Client: My target is a PAS domain-containing protein from an Alphaproteobacteria bacterium: MSNTPPDDNFCIITQLDFRRPELNTFLEYWLNKRADRNFPRRSEINPAEFPKLLPWINMYDVLDGGRDFRVRICGTALTEVIGFEVGGKLVSEIDPPIARRIKLTLQAVLEMRAPIRATTSRSALPGQDFQGSEVCALPLSSDGTDIDIIIVASLLDTRK

My starting nanobody is: QVQLVESGGGLVQAGGSLRLACIASGRLAGYLTVAWFRQAPGKEREFVAAIGPSGGNTYYGESVKGRFTISRDNAKNTVYLQMNRLKPEDTAVYFCAASANIGGAITGPSEVNFWGQGTQVTVSS

Folding the sequences together gives this model.
Amino acid sequence: MSNTPPDDNFCIITQLDFRRPELNTFLEYWLNKRADRNFPRRSEINPAEFPKLLPWINMYDVLDGGRDFRVRICGTALTEVIGFEVGGKLVSEIDPPIARRIKLTLQAVLEMRAPIRATTSRSALPGQDFQGSEVCALPLSSDGTDIDIIIVASLLDTRK
Amino acid sequence: QVQLVESGGGLVQAGGSLRLACIASGRLAGYLTVAWFRQAPGKEREFVAAIGPSGGNTYYGESVKGRFTISRDNAKNTVYLQMNRLKPEDTAVYFCAASANIGGAITGPSEVNFWGQGTQVTVSS
């Protein structure tokens, strides 16, 4: 029997050494708001403090302890990349290859109770073999204990 | 962008003391929990101690509580581990570690976001 997983151009990375400086700045923002607590509250996150990143932001509600997730907000640039509106949808209702990567990222946040870095080395779209992306996923908590919202910034890699 | 550099390891007689230092560099370093783990030959990495970003919250493994003290000087970006009343079973490679988790949530190596290279501590009987 084979122990080799399918080829996967998607990785969860515990090392938070982001290649994109915008994601390092976003993580620093979250760490500053969190201070010595476990997590910031949603009310402490002010979109006016990162307006250039907003088109690349998704926010997810955590449902039933992480059994599913709802897209609370999907940034306009991400909507254009995906090609259809996902706001208000359950992640389980999204196209399976996209939903799988989202779910793995969000589940890693819940398991680690910490910021998560993820990378994609190749787009799933034909003809975009060199298009990678980098993701910063950050937990929020309305009660200070349970993660109930996850905010995610996703940036496309720049080509040289 | 976080680099952790340990120093202060060496050979010491049982009952002696050593002070380890971890210099943490990078923009994020001051916002992170810093911890020490240790690994004896043939064993898994074991949590030793942790200190929160502000330096106010400290946590210790049961085998070192009362003998080791962790402290933090944020002006120097340095975390110290004062190890007193050392025993031969304290012999290990000691690793500085940094995590976005709060120190009480760092129960094993899987919670660590950044590792140092390690420094050897050897306690002779």

How does it sit?

Consultant: Every structure and verdict here comes from computation, not from measured binding. Numbering runs sequentially along each chain, without an antibody scheme. The binder's CDR1 lies against the target helix carrying L27, E28, L31 and N32. CDR3 reaches target R34 to R37, M112 and P115, and the stretch from T14 to L16. In CDR2, S54 hydrogen-bonds to target D36.

Client: Binder Y31 rests on target E28, L31 and N32, and A100 on target P115. Both make backbone hydrogen bonds with target R34, while S110 grazes target M112. After Y31->F, A100->L and S110->R, does the binder attach better?

Consultant: No, it is predicted to attach far less well, with no reliable pose. Larger side chains at 100 or 110 may crowd the interface, but the three mutations cannot be separated.

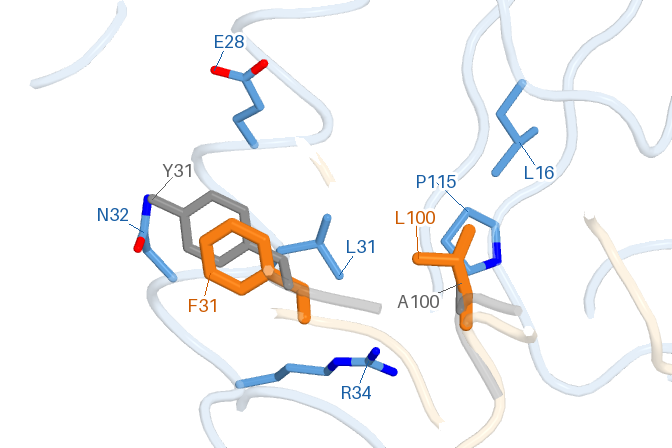
Y31->F and A100->L near target L31, R34 and P115, with old side chains gray, new ones orange and target residues blue. In every panel, a dashed line is a polar contact in that particular model; some don't hold up in repeat predictions, and the text doesn't count them.

Client: Binder N113 hydrogen-bonds to the target's T14 backbone and touches its L16. Is N113->V likely to make the binder stickier?

Consultant: No, likely much less sticky. The binder's placement becomes uncertain. Valine's side chain cannot hydrogen-bond, so the lost link to T14 is a plausible cause.

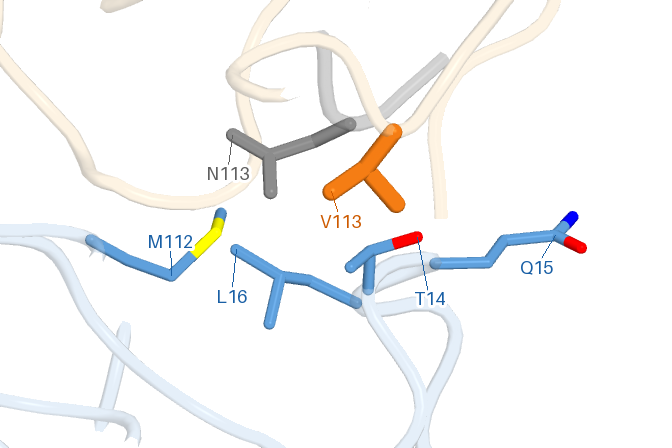
N113->V, overlaid on the earlier pose, near target T14 and L16.

Client: Binder F114 also leans on target L16. Do N113->M and F114->V together bring stronger binding?

Consultant: No, predicted binding weakens sharply, and no dependable arrangement emerges. The pair removes both the amide and an aromatic ring beside L16, and either could matter.

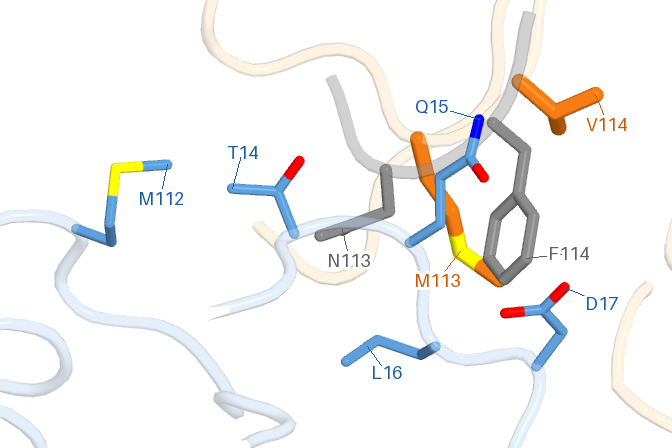
N113->M and F114->V near target T14, Q15 and L16.

Client: Binder L28 touches target L27 and E28, Y31 lies along that helix, and N101 hydrogen-bonds to the target's M112 backbone. What would L28->T, Y31->R and N101->L do to binding?

Consultant: Probably weaken it greatly. There is no trustworthy pose to inspect. Leucine cannot make N101's side-chain bond, though this mutant isolates nothing.

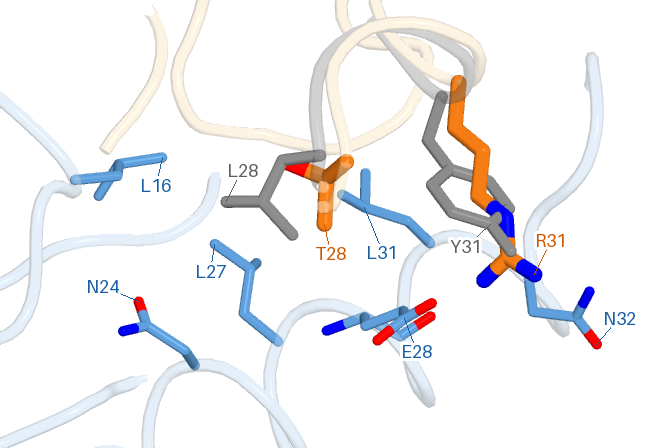
L28->T and Y31->R, overlaid on the earlier pose, near target L27, E28 and L31.

Client: Binder R27 forms a salt bridge with target E28, beside binder L28, and L32 contacts target L31. R27->K, L28->P and L32->R would impair recognition. True?

Consultant: True, the prediction is severe impairment, with the binder's position unresolved. Proline may distort CDR1, or arginine may sit poorly against a hydrophobic leucine.

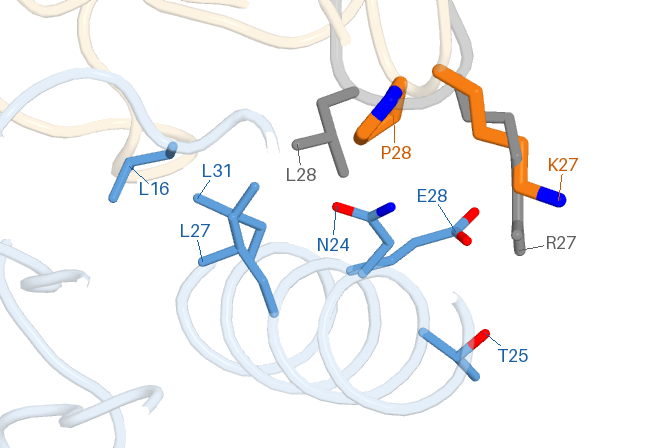
R27->K and L28->P, overlaid on the earlier pose, near target L27, E28 and L31.

Client: Binder N101 bonds to target M112, and F114 covers target L16. With N101->W and F114->S, should the mutant keep, gain or lose binding?

Consultant: It is likely to lose a great deal, and no convincing complex forms. Tryptophan may be too bulky for asparagine's place, and serine offers L16 little hydrophobic surface.

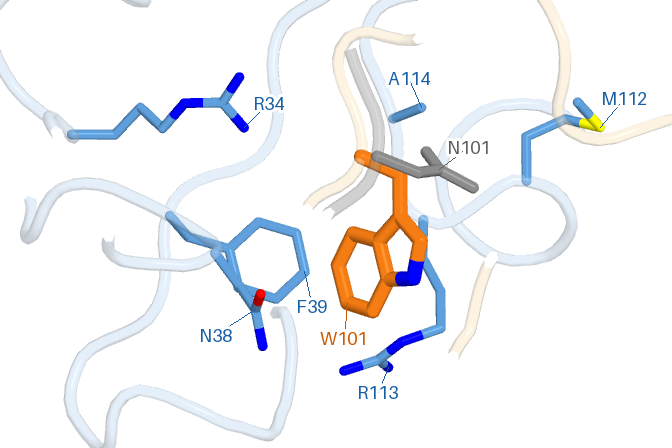
N101->W near target F39, M112 and R113.

Client: Binder V112 only brushes target T14, whose backbone N113 bonds to. After V112->H and N113->Y, does the binder attach better?

Consultant: No, it is expected to attach less well, without a settled pose. Tyrosine can hydrogen-bond, but probably reaches too far to replace asparagine. Histidine's share is unknown.

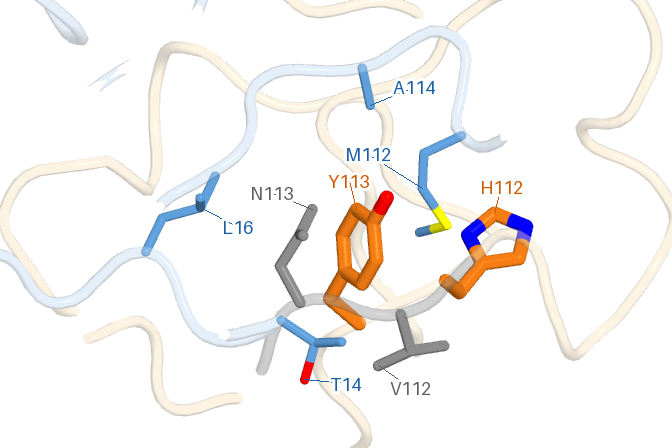
V112->H and N113->Y near target T14, L16 and M112.

Client: Binder I102 nestles against target R34, D36 and R37, while Y31 meets the helix and N113 meets T14 and L16. Are Y31->G, I102->K and N113->G likely to make it stickier?

Consultant: No, likely far less sticky, with no credible placement. The glycines strip away two contacting side chains, and lysine brings positive charge near two target arginines. Any of these could contribute.

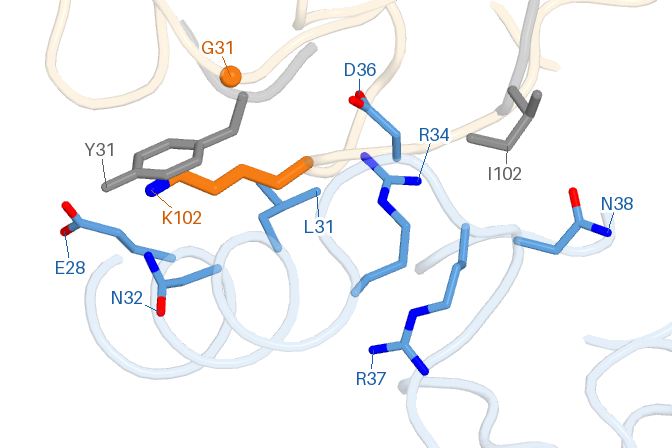
Y31->G and I102->K, overlaid on the earlier pose, near target L31, R34, D36 and R37.

Client: Does I102->D alone, against target R34, D36 and R37, bring stronger binding?

Consultant: No, modelled binding weakens and the pose is uncertain. Despite the arginines, this spot may want hydrophobic packing, and target D36 could repel another acid.

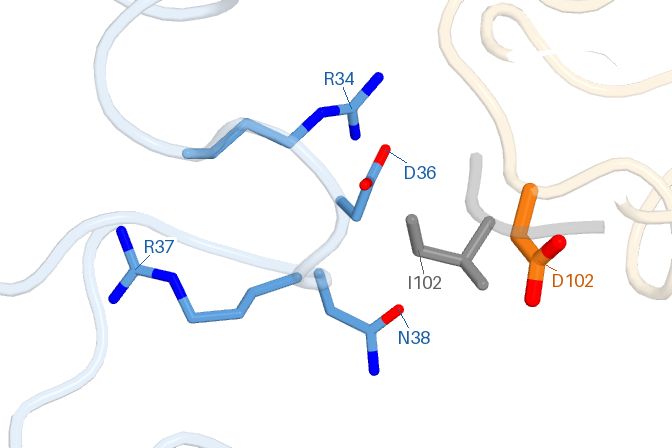
I102->D near target R34, D36 and R37.

Client: Binder L28 contacts target L27 and E28, and S110 skims target M112. What would you expect from L28->T with S110->V?

Consultant: Probably stronger binding, so this becomes the current lead. T28 touches target E28 and L31, and V110's backbone hydrogen-bonds to target T14. Binder Y31 gains contact with target A35, and N113 adds a backbone-to-backbone bond with target L16, although S54 loses its bond to target D36. The loops seem to settle differently, but neither mutation can take sole credit.

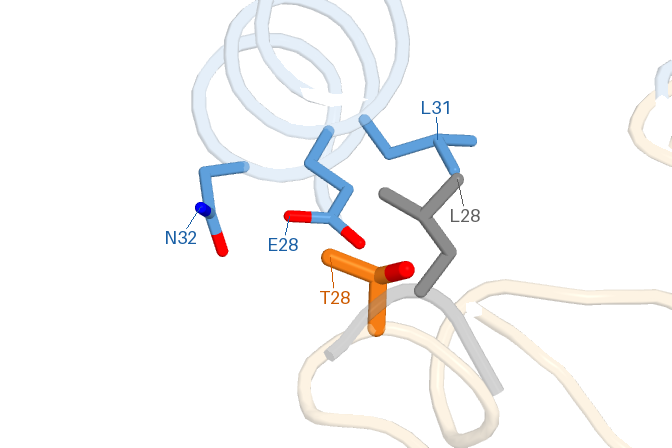
L28->T near target E28, L31 and N32, with the old binder overlaid on the new pose.

Client: In the current lead, N101 bonds to target M112, I102 sits by target R34, and V110 bonds to target T14. N101->L, I102->L and V110->S would impair recognition. True?

Consultant: True, predicted recognition falls steeply, leaving no reliable pose. Losing the amide at 101 is again a suspect, but so is undoing V110.

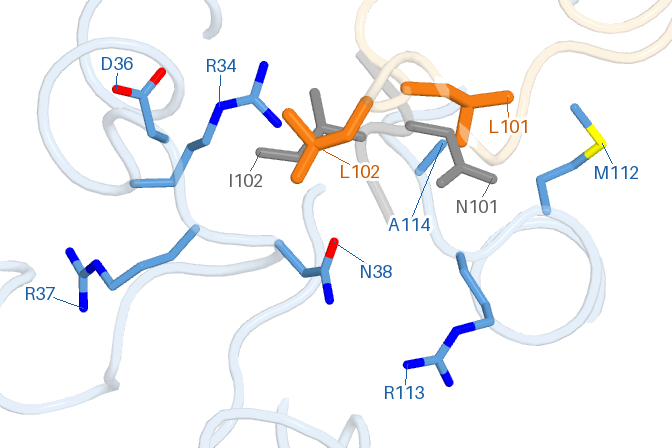
N101->L and I102->L near target R34, D36 and M112.

Client: Binder N113 now bonds to both target T14 and L16, and lies against L16. Should N113->F keep, gain or lose binding?

Consultant: It is likely to lose heavily, with no clear docking position. Hydrophobic bulk apparently cannot substitute for a small amide that bonds to the target backbone.

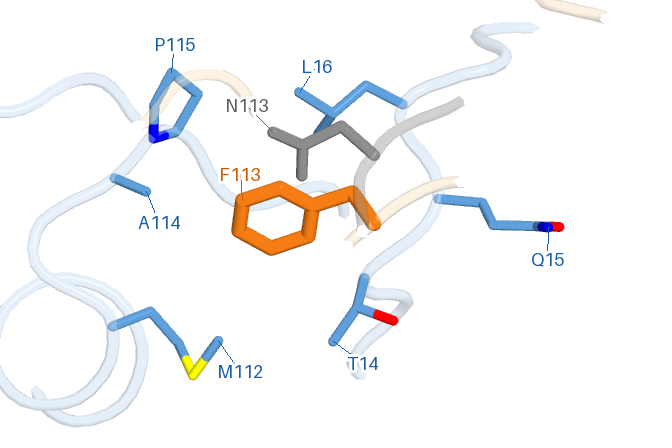
N113->F near target T14, L16 and P115.

Client: With I102 against the target's R34 region and N113 against T14 and L16, does the binder attach better after I102->T and N113->W?

Consultant: No, far less well in the prediction, and its placement is doubtful. Replacing N113 could suffice to explain that, so threonine's effect stays unknown.

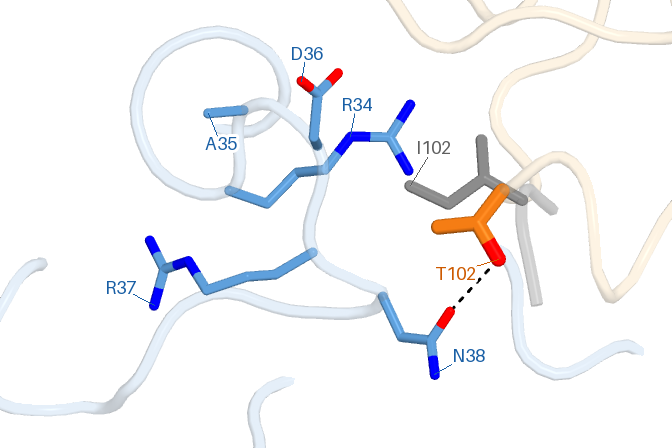
I102->T near target R34, D36 and R37.

Client: Binder G103 makes a backbone hydrogen bond with target N38. Is G103->E likely to make it stickier?

Consultant: Yes, likely stickier, and the mutation joins the current lead. E103 rests against target N38 and R113 and forms a salt bridge with R113. That charge pairing, which glycine cannot offer, probably explains the gain.

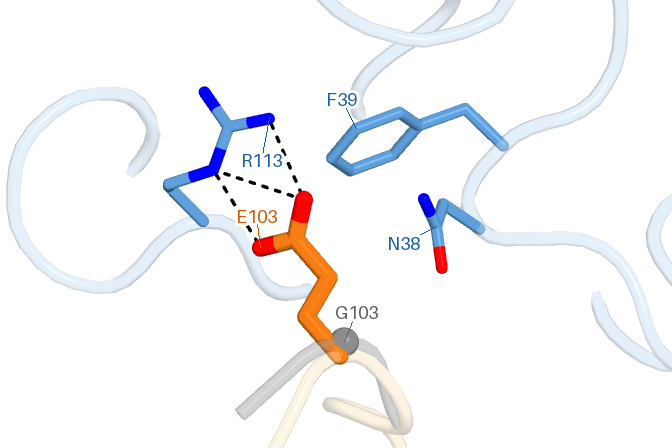
G103->E near target N38, F39 and R113.

Client: Binder V110 bonds through its backbone to target T14. Does V110->N bring stronger binding?

Consultant: No, computed binding weakens. The backbone bond survives, but binder W115 loses contact with target Q15. Valine's branched shape may help position this end of CDR3.

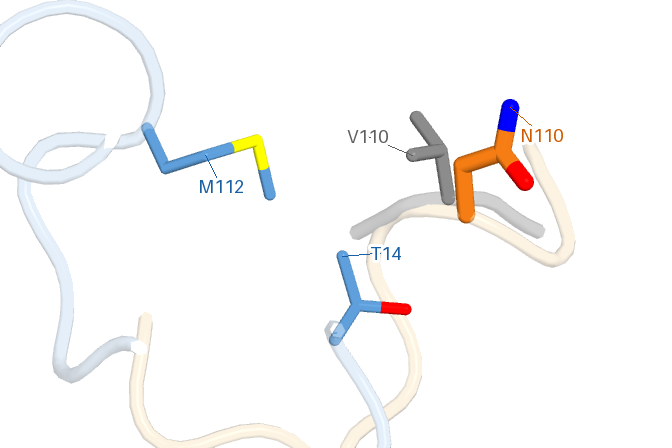
V110->N near target T14 and M112.

Client: Binder Y31 now touches target N32 and A35, with its backbone bond to R34. I102 touches target R34, D36, R37 and N38, and I106 has no consistent contact. What would Y31->R, I102->L and I106->P do?

Consultant: Probably strengthen binding greatly, making this the current lead. R31 lies against target L31 and A35 and keeps the backbone bond. L102 touches just target R34 and D36, and P106 still has no consistent partner. These contacts do not explain so large a gain, though proline might stiffen CDR3. Y31->R and I102->L each appear in an earlier losing mutant alongside N101->L, which adds suspicion to that mutation.

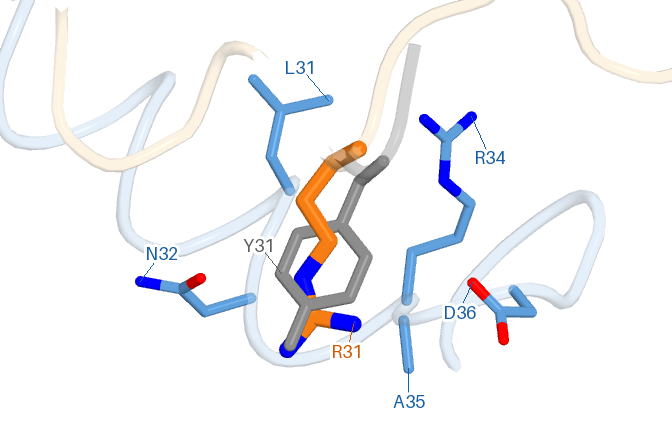
Y31->R near target L31, R34 and A35.

Client: Given binder R31's contacts with target L31, R34 and A35, R31->P would impair recognition. True?

Consultant: True, impairment is predicted. P31 keeps the backbone bond to R34 but loses the packing on L31 and A35. Binder T28 also leaves target E28, while E103 gains a hydrogen bond to target N38. Arginine's long side chain seems to supply useful contact that proline cannot reach.

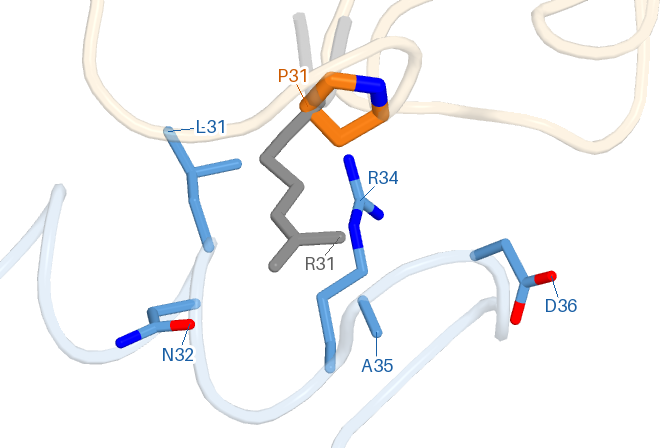
R31->P near target L31, R34 and A35.

Client: Binder L32 rests on target L31. Should L32->M keep, gain or lose binding?

Consultant: It is likely to keep about the same binding, so the current lead stands. M32 touches the same leucine, suggesting either hydrophobic side chain serves. Binder Q1 gains contacts with target D17 and F18, and F114 with target L27, without a clear benefit.

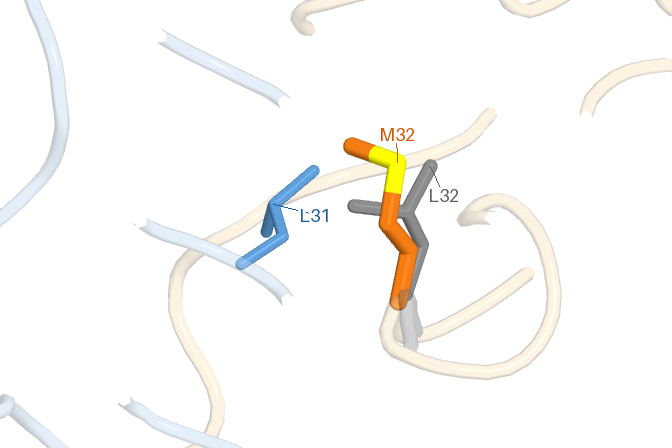
L32->M beside target L31.

Client: Which design is best overall?

Consultant: The one carrying L28->T, Y31->R, I102->L, G103->E, I106->P and S110->V. It is predicted to bind far better than the start, with a confidently modelled interface: QVQLVESGGGLVQAGGSLRLACIASGRTAGRLTVAWFRQAPGKEREFVAAIGPSGGNTYYGESVKGRFTISRDNAKNTVYLQMNRLKPEDTAVYFCAASANLEGAPTGPVEVNFWGQGTQVTVSS

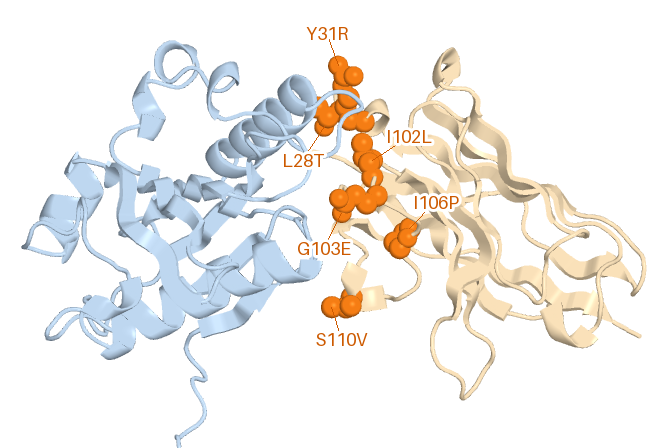
The final complex, with the target pale blue, the binder pale orange and side chains differing from the start as orange spheres.

Client: What does this target want from a binder?

Consultant: The predictions favor asparagine at binder 113, bonding to the target backbone at T14 and L16, with F114 against L16 and valine rather than asparagine at 110. They favor an acid at 103 to pair with target R113, and a hydrophobic residue at 102 beside target R34 and D36. On the helix, they favor a long side chain such as arginine at 31, and leucine or methionine at 32 against target L31. Keeping A100 and N101, which bond to target R34 and M112, looks prudent, though neither is varied alone. T28 and P106 likewise have support only in combination. The predictions argue against hydrophobic or aromatic replacements at 113, aspartate at 102 and proline at 31.